Researcher: The target is a bacterial glyoxalase/fosfomycin resistance/dioxygenase domain-containing protein.

Target sequence: MDYDEYRRKYVVDPPPKPRFEFAGVKGLALFYEDYERAVDFYTEVLGDPVYVEGTGTKSWAVGDTWLTLLRGTDGNPRNVEVPLVTATPQEADRLQRAFIAAGGTGQDPFNTLMGVPVRYCAVTDPLGVELLIYCPLPTID

Starting nanobody: QLQLVESGGGLVQAGGSMRLSCAASRNFFGYTMGWHRQAPGKQRELVAKILSFFTDYADSVKGRFTISRDNTKNTVYLQMNSLKVEDTAVYYCAAEEPQTEETYWGQGTQVTVSS

Predicted structure:
């Protein structure tokens, strides 16, 4: 199924009239009880944070948005899947390798249909957060 | 390796609802999880599948059935509403391993829709 075919099947067209004007979703905040371990993992892969506040908040740039880690007091994030879209399939592979080398787990990269053809490079962080690293492809081959 | 156990099947009247559950023996992130069904004398057919945020449905069940997941319980669900006699089948949970192209199957659960 190509992207146009997917849109015709699942996306409402014309879209409903918006009730609010949004500029977008500009980031994600994850609260980790095991904050230091989470920070070490993301720092090893993403490098130095772009924002640091006290001993309980650090953020990294992911494109034009921020991934923010905060110290939590009630476990680590659960039932969370964070999509990380890369510009090329090779960058998706490289990012997944870096996350796995830092202590994440995941299967070898593969091409599949996720509605449309994608390079699928998922990894789970050592605390249970699912990172969906992917890149859209023109074809599945 | 990956074990799948279905539950929730049974007898239901047409127009009724039923929820199937599929418990996986371990986390299934990265697997395409799905429900298939096989009516007597017919080939097994895909009903619904889920990979990450994406779901897809057979045309015959779209709008009536919903696949969902709870990764903390390693469980996939099939909510079946507005059931028809034609939905009578054995329903199988499936997990597609992309590296080997192997599909792991559960034992199946019977769903019988009476008029």

Modeller: All structures and outcomes here are computed predictions, not experimental measurements.

Researcher: Numbering each chain sequentially, what does L51P/Q99F do to the nanobody?

Modeller: It scores far below the starting design, which remains the incumbent. The binder's L51, in CDR2, rests against target M114 and Y120, while its Q99, in CDR3, hydrogen-bonds to the backbone of target D108. The variant cannot be placed reliably, so its contacts are unknown. Proline may distort CDR2, and a phenylalanine side chain cannot supply that hydrogen bond, so either replacement could be responsible.

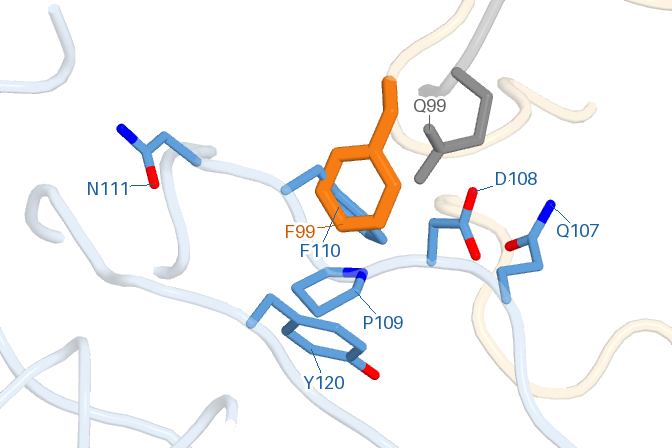
Q99F is laid onto the earlier design's pose near target D108 and F110, with the old side chain gray, the new one orange and target residues blue. The close-ups each come from a single predicted structure, whose polar contacts are dashed; some don't hold up in repeat predictions, and the text doesn't count them.

Researcher: What about F53H/Y57F, both in CDR2?

Modeller: Predicted affinity is higher, and this becomes the incumbent. Binder position 53 trades nonpolar contact with target P83 for a hydrogen bond and packing with target E81, a strand residue whose carboxylate suits a donor such as histidine. Binder position 57 keeps its backbone hydrogen bond to target Y10 and adds one to K9, while binder F29 loses contact with E81. The histidine bond plausibly helps, though the replacements are not tested separately.

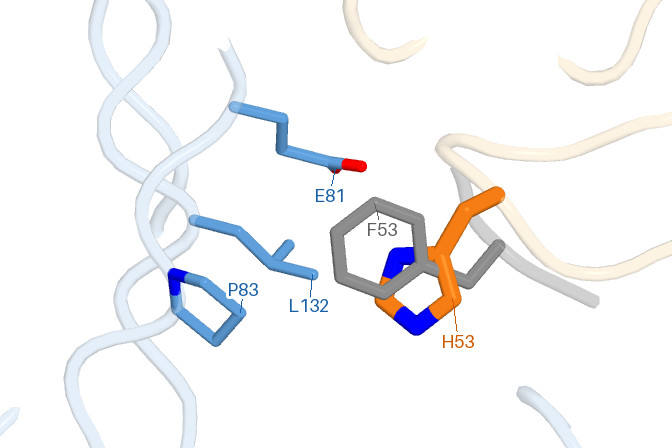
F53H is shown with target E81, P83 and L132.

Researcher: How does F29Y/Q99N fare on that background?

Modeller: It scores above the incumbent, and both replacements carry forward. In CDR1, binder F29 lies against target A122, V123 and E130. Tyrosine keeps those contacts and also packs against and hydrogen-bonds to target E81, suggesting that a hydroxyl-bearing ring suits this partly nonpolar, partly acidic patch. The shorter binder N99 still bonds to the target D108 backbone but gives up packing there. Elsewhere, binder L51 gains contact with target F110 and binder N71 engages target N79 more closely, while binder H53 loses its packing against E81.

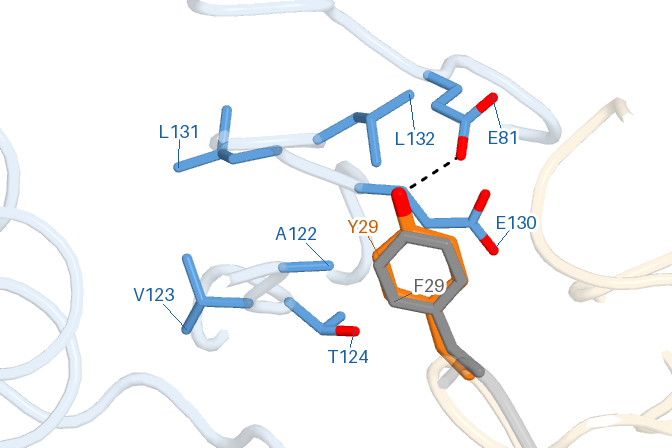
F29Y appears among target E81, A122, V123 and E130.

Researcher: And Y31M/S52P?

Modeller: Predicted affinity is much lower, so the incumbent stays. Its Y31 touches target Q107, and its S52 hydrogen-bonds to target E81 and Y120 while nestling against L132. No dependable binding arrangement emerges for the variant. Proline removes the serine hydroxyl and restricts the backbone, a plausible cause, although methionine may contribute.

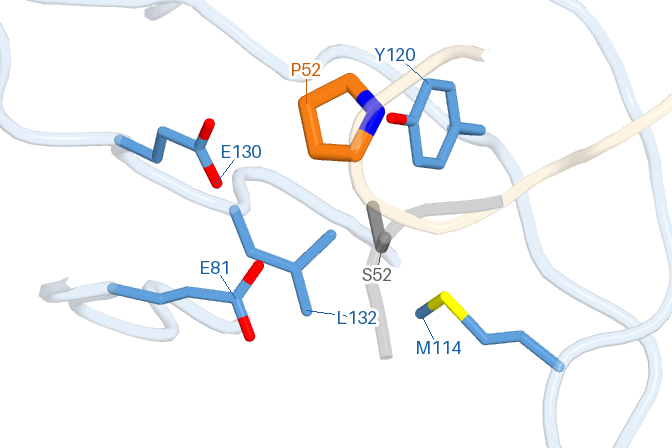
S52P is drawn beside target E81, Y120 and L132.

Researcher: What happens with D56E/N99Q?

Modeller: The variant scores about level with the incumbent and is not adopted. Binder D56 forms a salt bridge with K9 and a hydrogen bond with Y10 on a target helix, whereas the longer glutamate only grazes target M1 and Y10. Binder Q99 keeps the bond to the target D108 backbone and regains packing there, but some packing elsewhere disappears. The effects may offset each other, or these contacts may matter little.

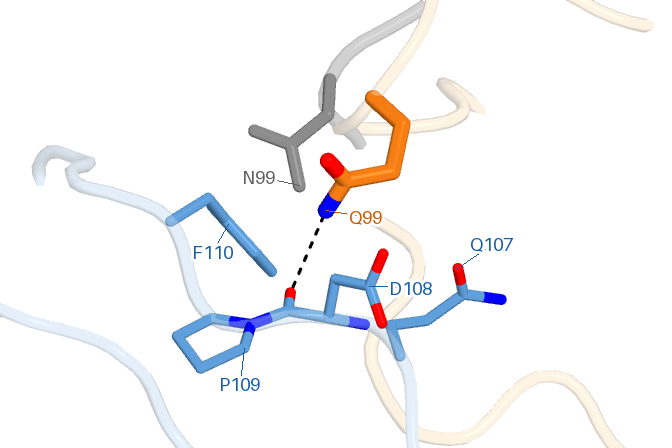
N99Q is shown alongside target Q107, D108, P109 and F110.

Researcher: Where does Y29V/S52K/D56S land?

Modeller: Far below the incumbent, with no trustworthy model of the complex. The replacements remove both the Y29 and S52 hydroxyls with which the binder meets target E81, as well as the D56 charge that pairs with target K9. Lysine might seem a good partner for E81, but it may be too long for the space serine occupies. The individual costs cannot be separated.

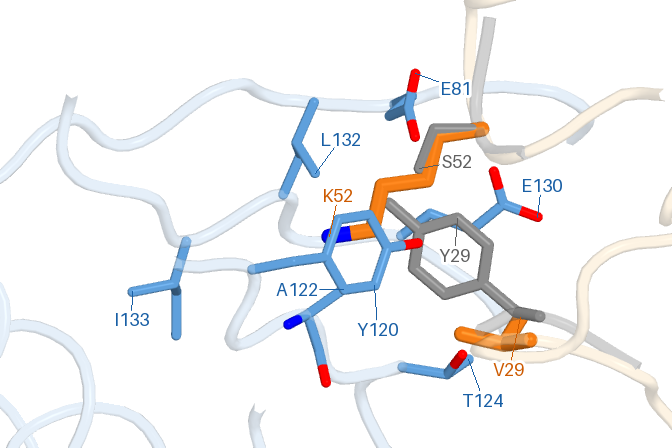
Y29V/S52K is superimposed on the earlier design's pose near target E81, Y120 and E130.

Researcher: What is the result for S52N/H53N/E97L?

Modeller: It has much lower predicted affinity and is dropped. Binder S52 and H53 both hydrogen-bond to target E81 in the incumbent, while binder E97 only brushes target Q107. The variant's position on the target is uncertain. Asparagine can donate hydrogen bonds too, so if the CDR2 replacements are the cause, reach and shape probably matter as well as polarity.

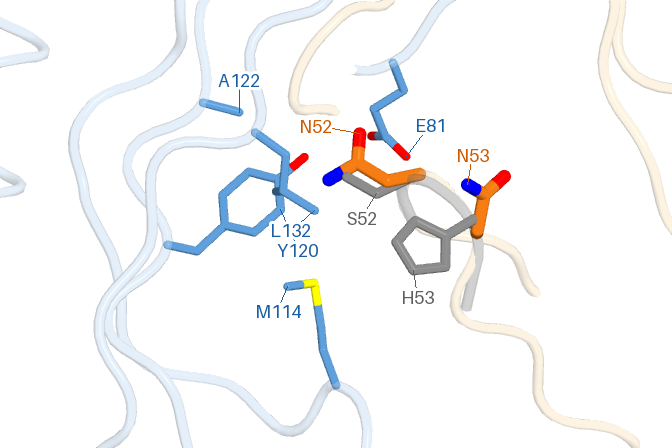
S52N/H53N is overlaid on the earlier design's pose beside target E81, Y120 and L132.

Researcher: How about Y29A/Y31F in CDR1?

Modeller: This scores far below the incumbent, and the prediction settles on no clear binding mode. Alanine removes the binder ring that covers target A122, V123 and E130, along with the hydroxyl directed at E81. Phenylalanine at binder position 31 retains a ring that could still meet target Q107, so I suspect Y29A more.

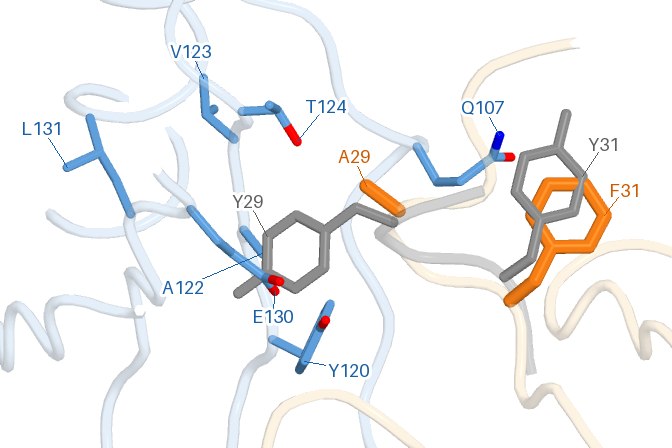
Y29A/Y31F is pictured with target Q107, A122, V123 and E130.

Researcher: What does Y29R/E97D give?

Modeller: A large drop in predicted affinity, leaving the incumbent in place. Arginine could in principle pair with target E81 or E130, but no credible complex forms in the prediction. Its flexible, charged chain may be a poor substitute for the packed ring of binder Y29. Binder E97 has only marginal contact with target Q107 to lose.

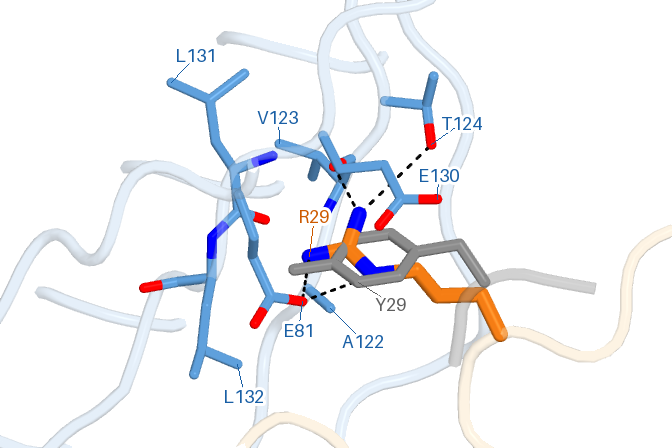
Y29R is displayed near target E81, A122 and E130.

Researcher: And Y29F/H53I?

Modeller: It scores far below the incumbent, though its contacts can be read. Binder F29 packs broadly, reaching target T124 and L131 too, but cannot hydrogen-bond to E81. Binder I53 leans on target L132 in place of histidine's bond to E81, and binder N71 loses its bond to the target G128 backbone. I infer that extra nonpolar contact does not compensate for taking partners away from the E81 carboxylate.

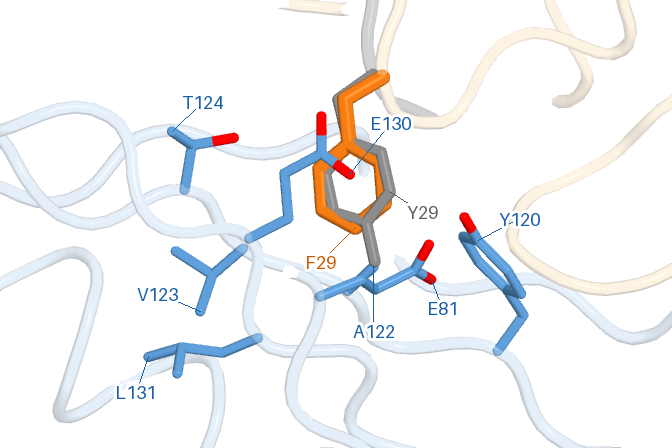
Y29F is shown among target E81, A122, T124 and L131.

Researcher: How does N27H/Y29H/N99M compare?

Modeller: Its predicted affinity is lower, so it is not kept. Binder H29 still hydrogen-bonds to target E81 and adds a bond to T124, but its smaller ring no longer packs against E81 or V123. Binder M99 loses the bond to the target D108 backbone and merely skims that region, while binder position 27 loses a faint contact with T124. Keeping a donor for E81 is apparently not enough to cover these losses.

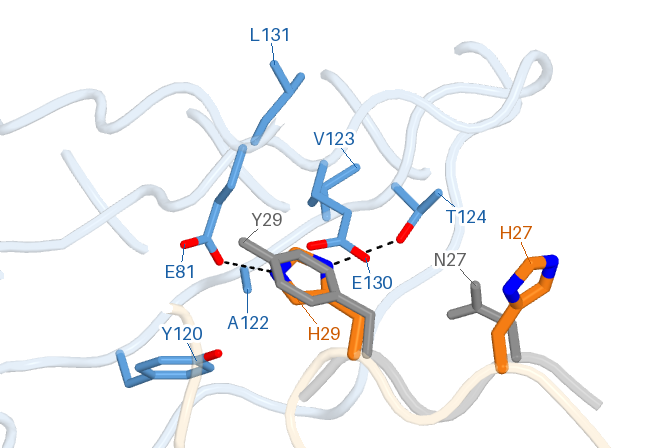
N27H/Y29H is drawn with target E81, A122, T124 and E130.

Researcher: What comes of Y29A/T55S?

Modeller: The variant scores far below the incumbent and has no reliable placement. Binder T55 hardly meets target Y10, and serine is a modest change. With Y29A now faring badly alongside different replacements, losing tyrosine's packing and its bond to target E81 is the likelier explanation.

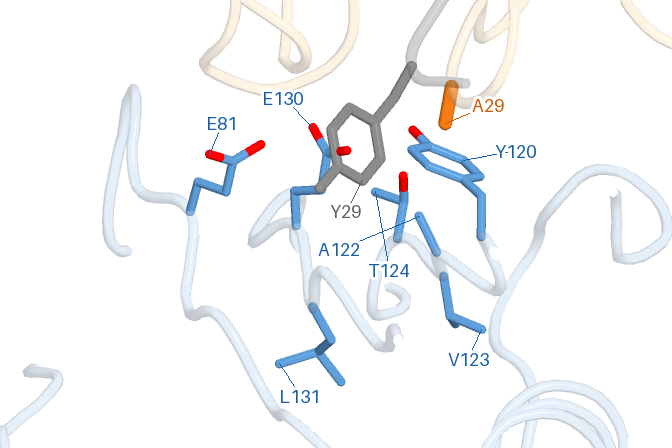
Y29A appears beside target E81, A122, V123 and E130.

Researcher: What about Y29R/H53F/F57Y?

Modeller: Predicted affinity is far lower, and the new contacts are unresolved. The variant removes the binder's Y29 and H53 side chains, both bonded to target E81, while binder F57 only lightly contacts target K9 and Y10 in this comparison. F53 and Y57 are compatible with a modelled complex in the starting nanobody, which points toward arginine without isolating it.

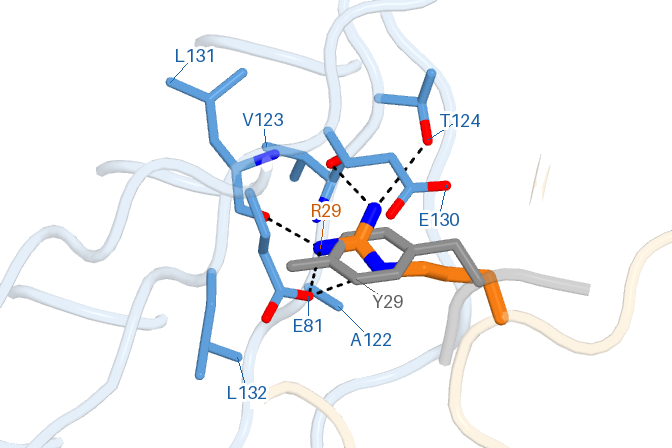
Y29R is pictured among target E81, V123, E130 and L132.

Researcher: How does Y31I/F54Y/E97D do?

Modeller: It scores above the incumbent and takes its place. Binder I31 rests against target Q107 as tyrosine does, and binder Y54 keeps phenylalanine's contacts with target loop residues M114 and G115. The visible gains are in CDR3, where the shorter D97 turns a glancing contact with Q107 into a hydrogen bond. Binder N99 also gains a bond to Q107 and packs against it and target D108. A closer fit to this polar loop may explain the result, but no single replacement can take the credit.

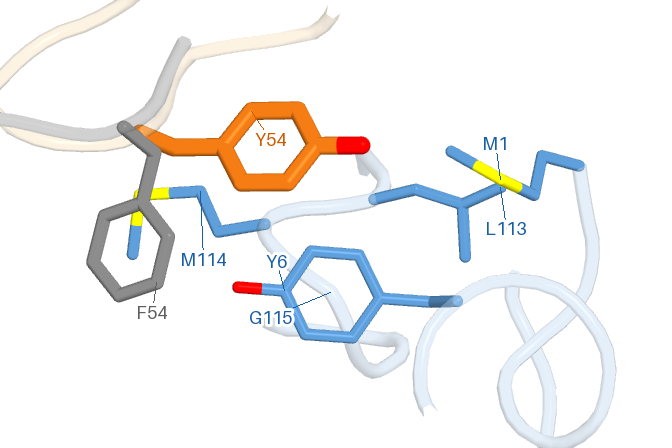
F54Y is shown near target Y6, M114 and G115.

Researcher: From there, what does Y29K/G30V/N99E do?

Modeller: It lowers predicted affinity greatly and yields no convincing complex. Lysine lacks the ring that binder Y29 sets against the target. Valine adds bulk where binder G30 lies close to target Q107, F110 and Y120. At binder position 99, glutamate cannot donate asparagine's hydrogen bond to the target D108 backbone, and it brings like charges together. Any of these could hurt.

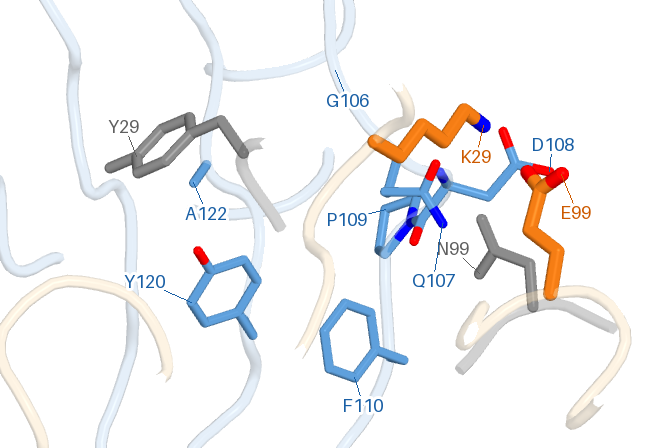
Y29K/N99E is laid onto the earlier design's pose with target Q107, D108 and A122.

Researcher: And S52G/Y54F?

Modeller: That scores far below the incumbent, with its binding geometry left uncertain. Phenylalanine at binder position 54 already contacts target M114 and G115 in earlier incumbents, so glycine is the stronger suspect. It removes the hydroxyl that links target E81 and Y120, and may loosen CDR2.

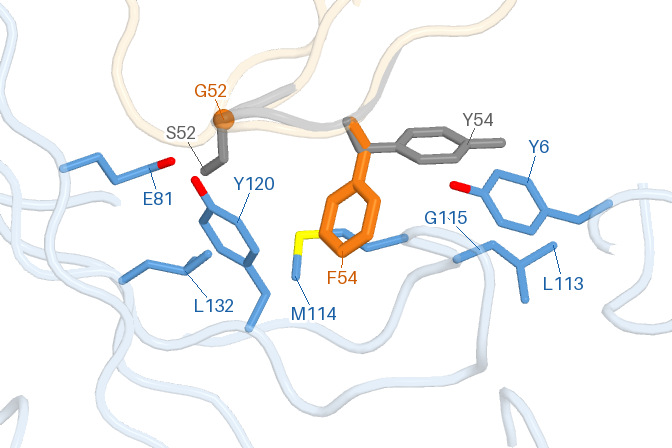
S52G/Y54F is overlaid on the earlier design's pose near target E81, M114, G115 and Y120.

Researcher: Which design is best overall?

Modeller: The one carrying F29Y/Y31I/F53H/F54Y/Y57F/E97D/Q99N. It scores far above the start, and its interface is predicted with moderate confidence.

Final sequence: QLQLVESGGGLVQAGGSMRLSCAASRNFYGITMGWHRQAPGKQRELVAKILSHYTDFADSVKGRFTISRDNTKNTVYLQMNSLKVEDTAVYYCAAEDPNTEETYWGQGTQVTVSS

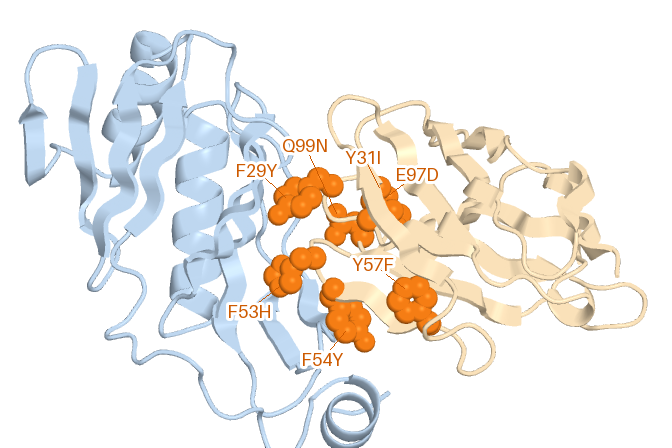
The whole final complex shows the target in pale blue and the binder in pale orange, with side chains that differ from the start as orange spheres.

Researcher: What does this target want from a binder?

Modeller: The predictions favor well-fitted hydrogen-bond donors around target E81: tyrosine at binder position 29, which also covers target A122, V123 and E130, a small serine at binder position 52, and histidine at 53. Against target Q107 and D108, they favor the binder's short polar D97 and N99 together with I31, although glutamine at 99 also makes the backbone bond. The binder's L51, aromatic residue 54 and P98 supply packing around target F110, M114 and Y120.

The best model also keeps framework contacts whose importance is untested, including binder R69 with target E81 and E130, binder N71 with target N79 and E130, and binder D59 with target K9. Binder D56 and the F57 backbone meet the same helix, though position 56 appears to tolerate glutamate.

The predictions disfavor variants that put small or positively charged residues at binder position 29, replace S52, introduce proline at 51 or 52, or trade bonds to target E81 for nonpolar contact. Because every variant combines replacements, each of these preferences remains an inference.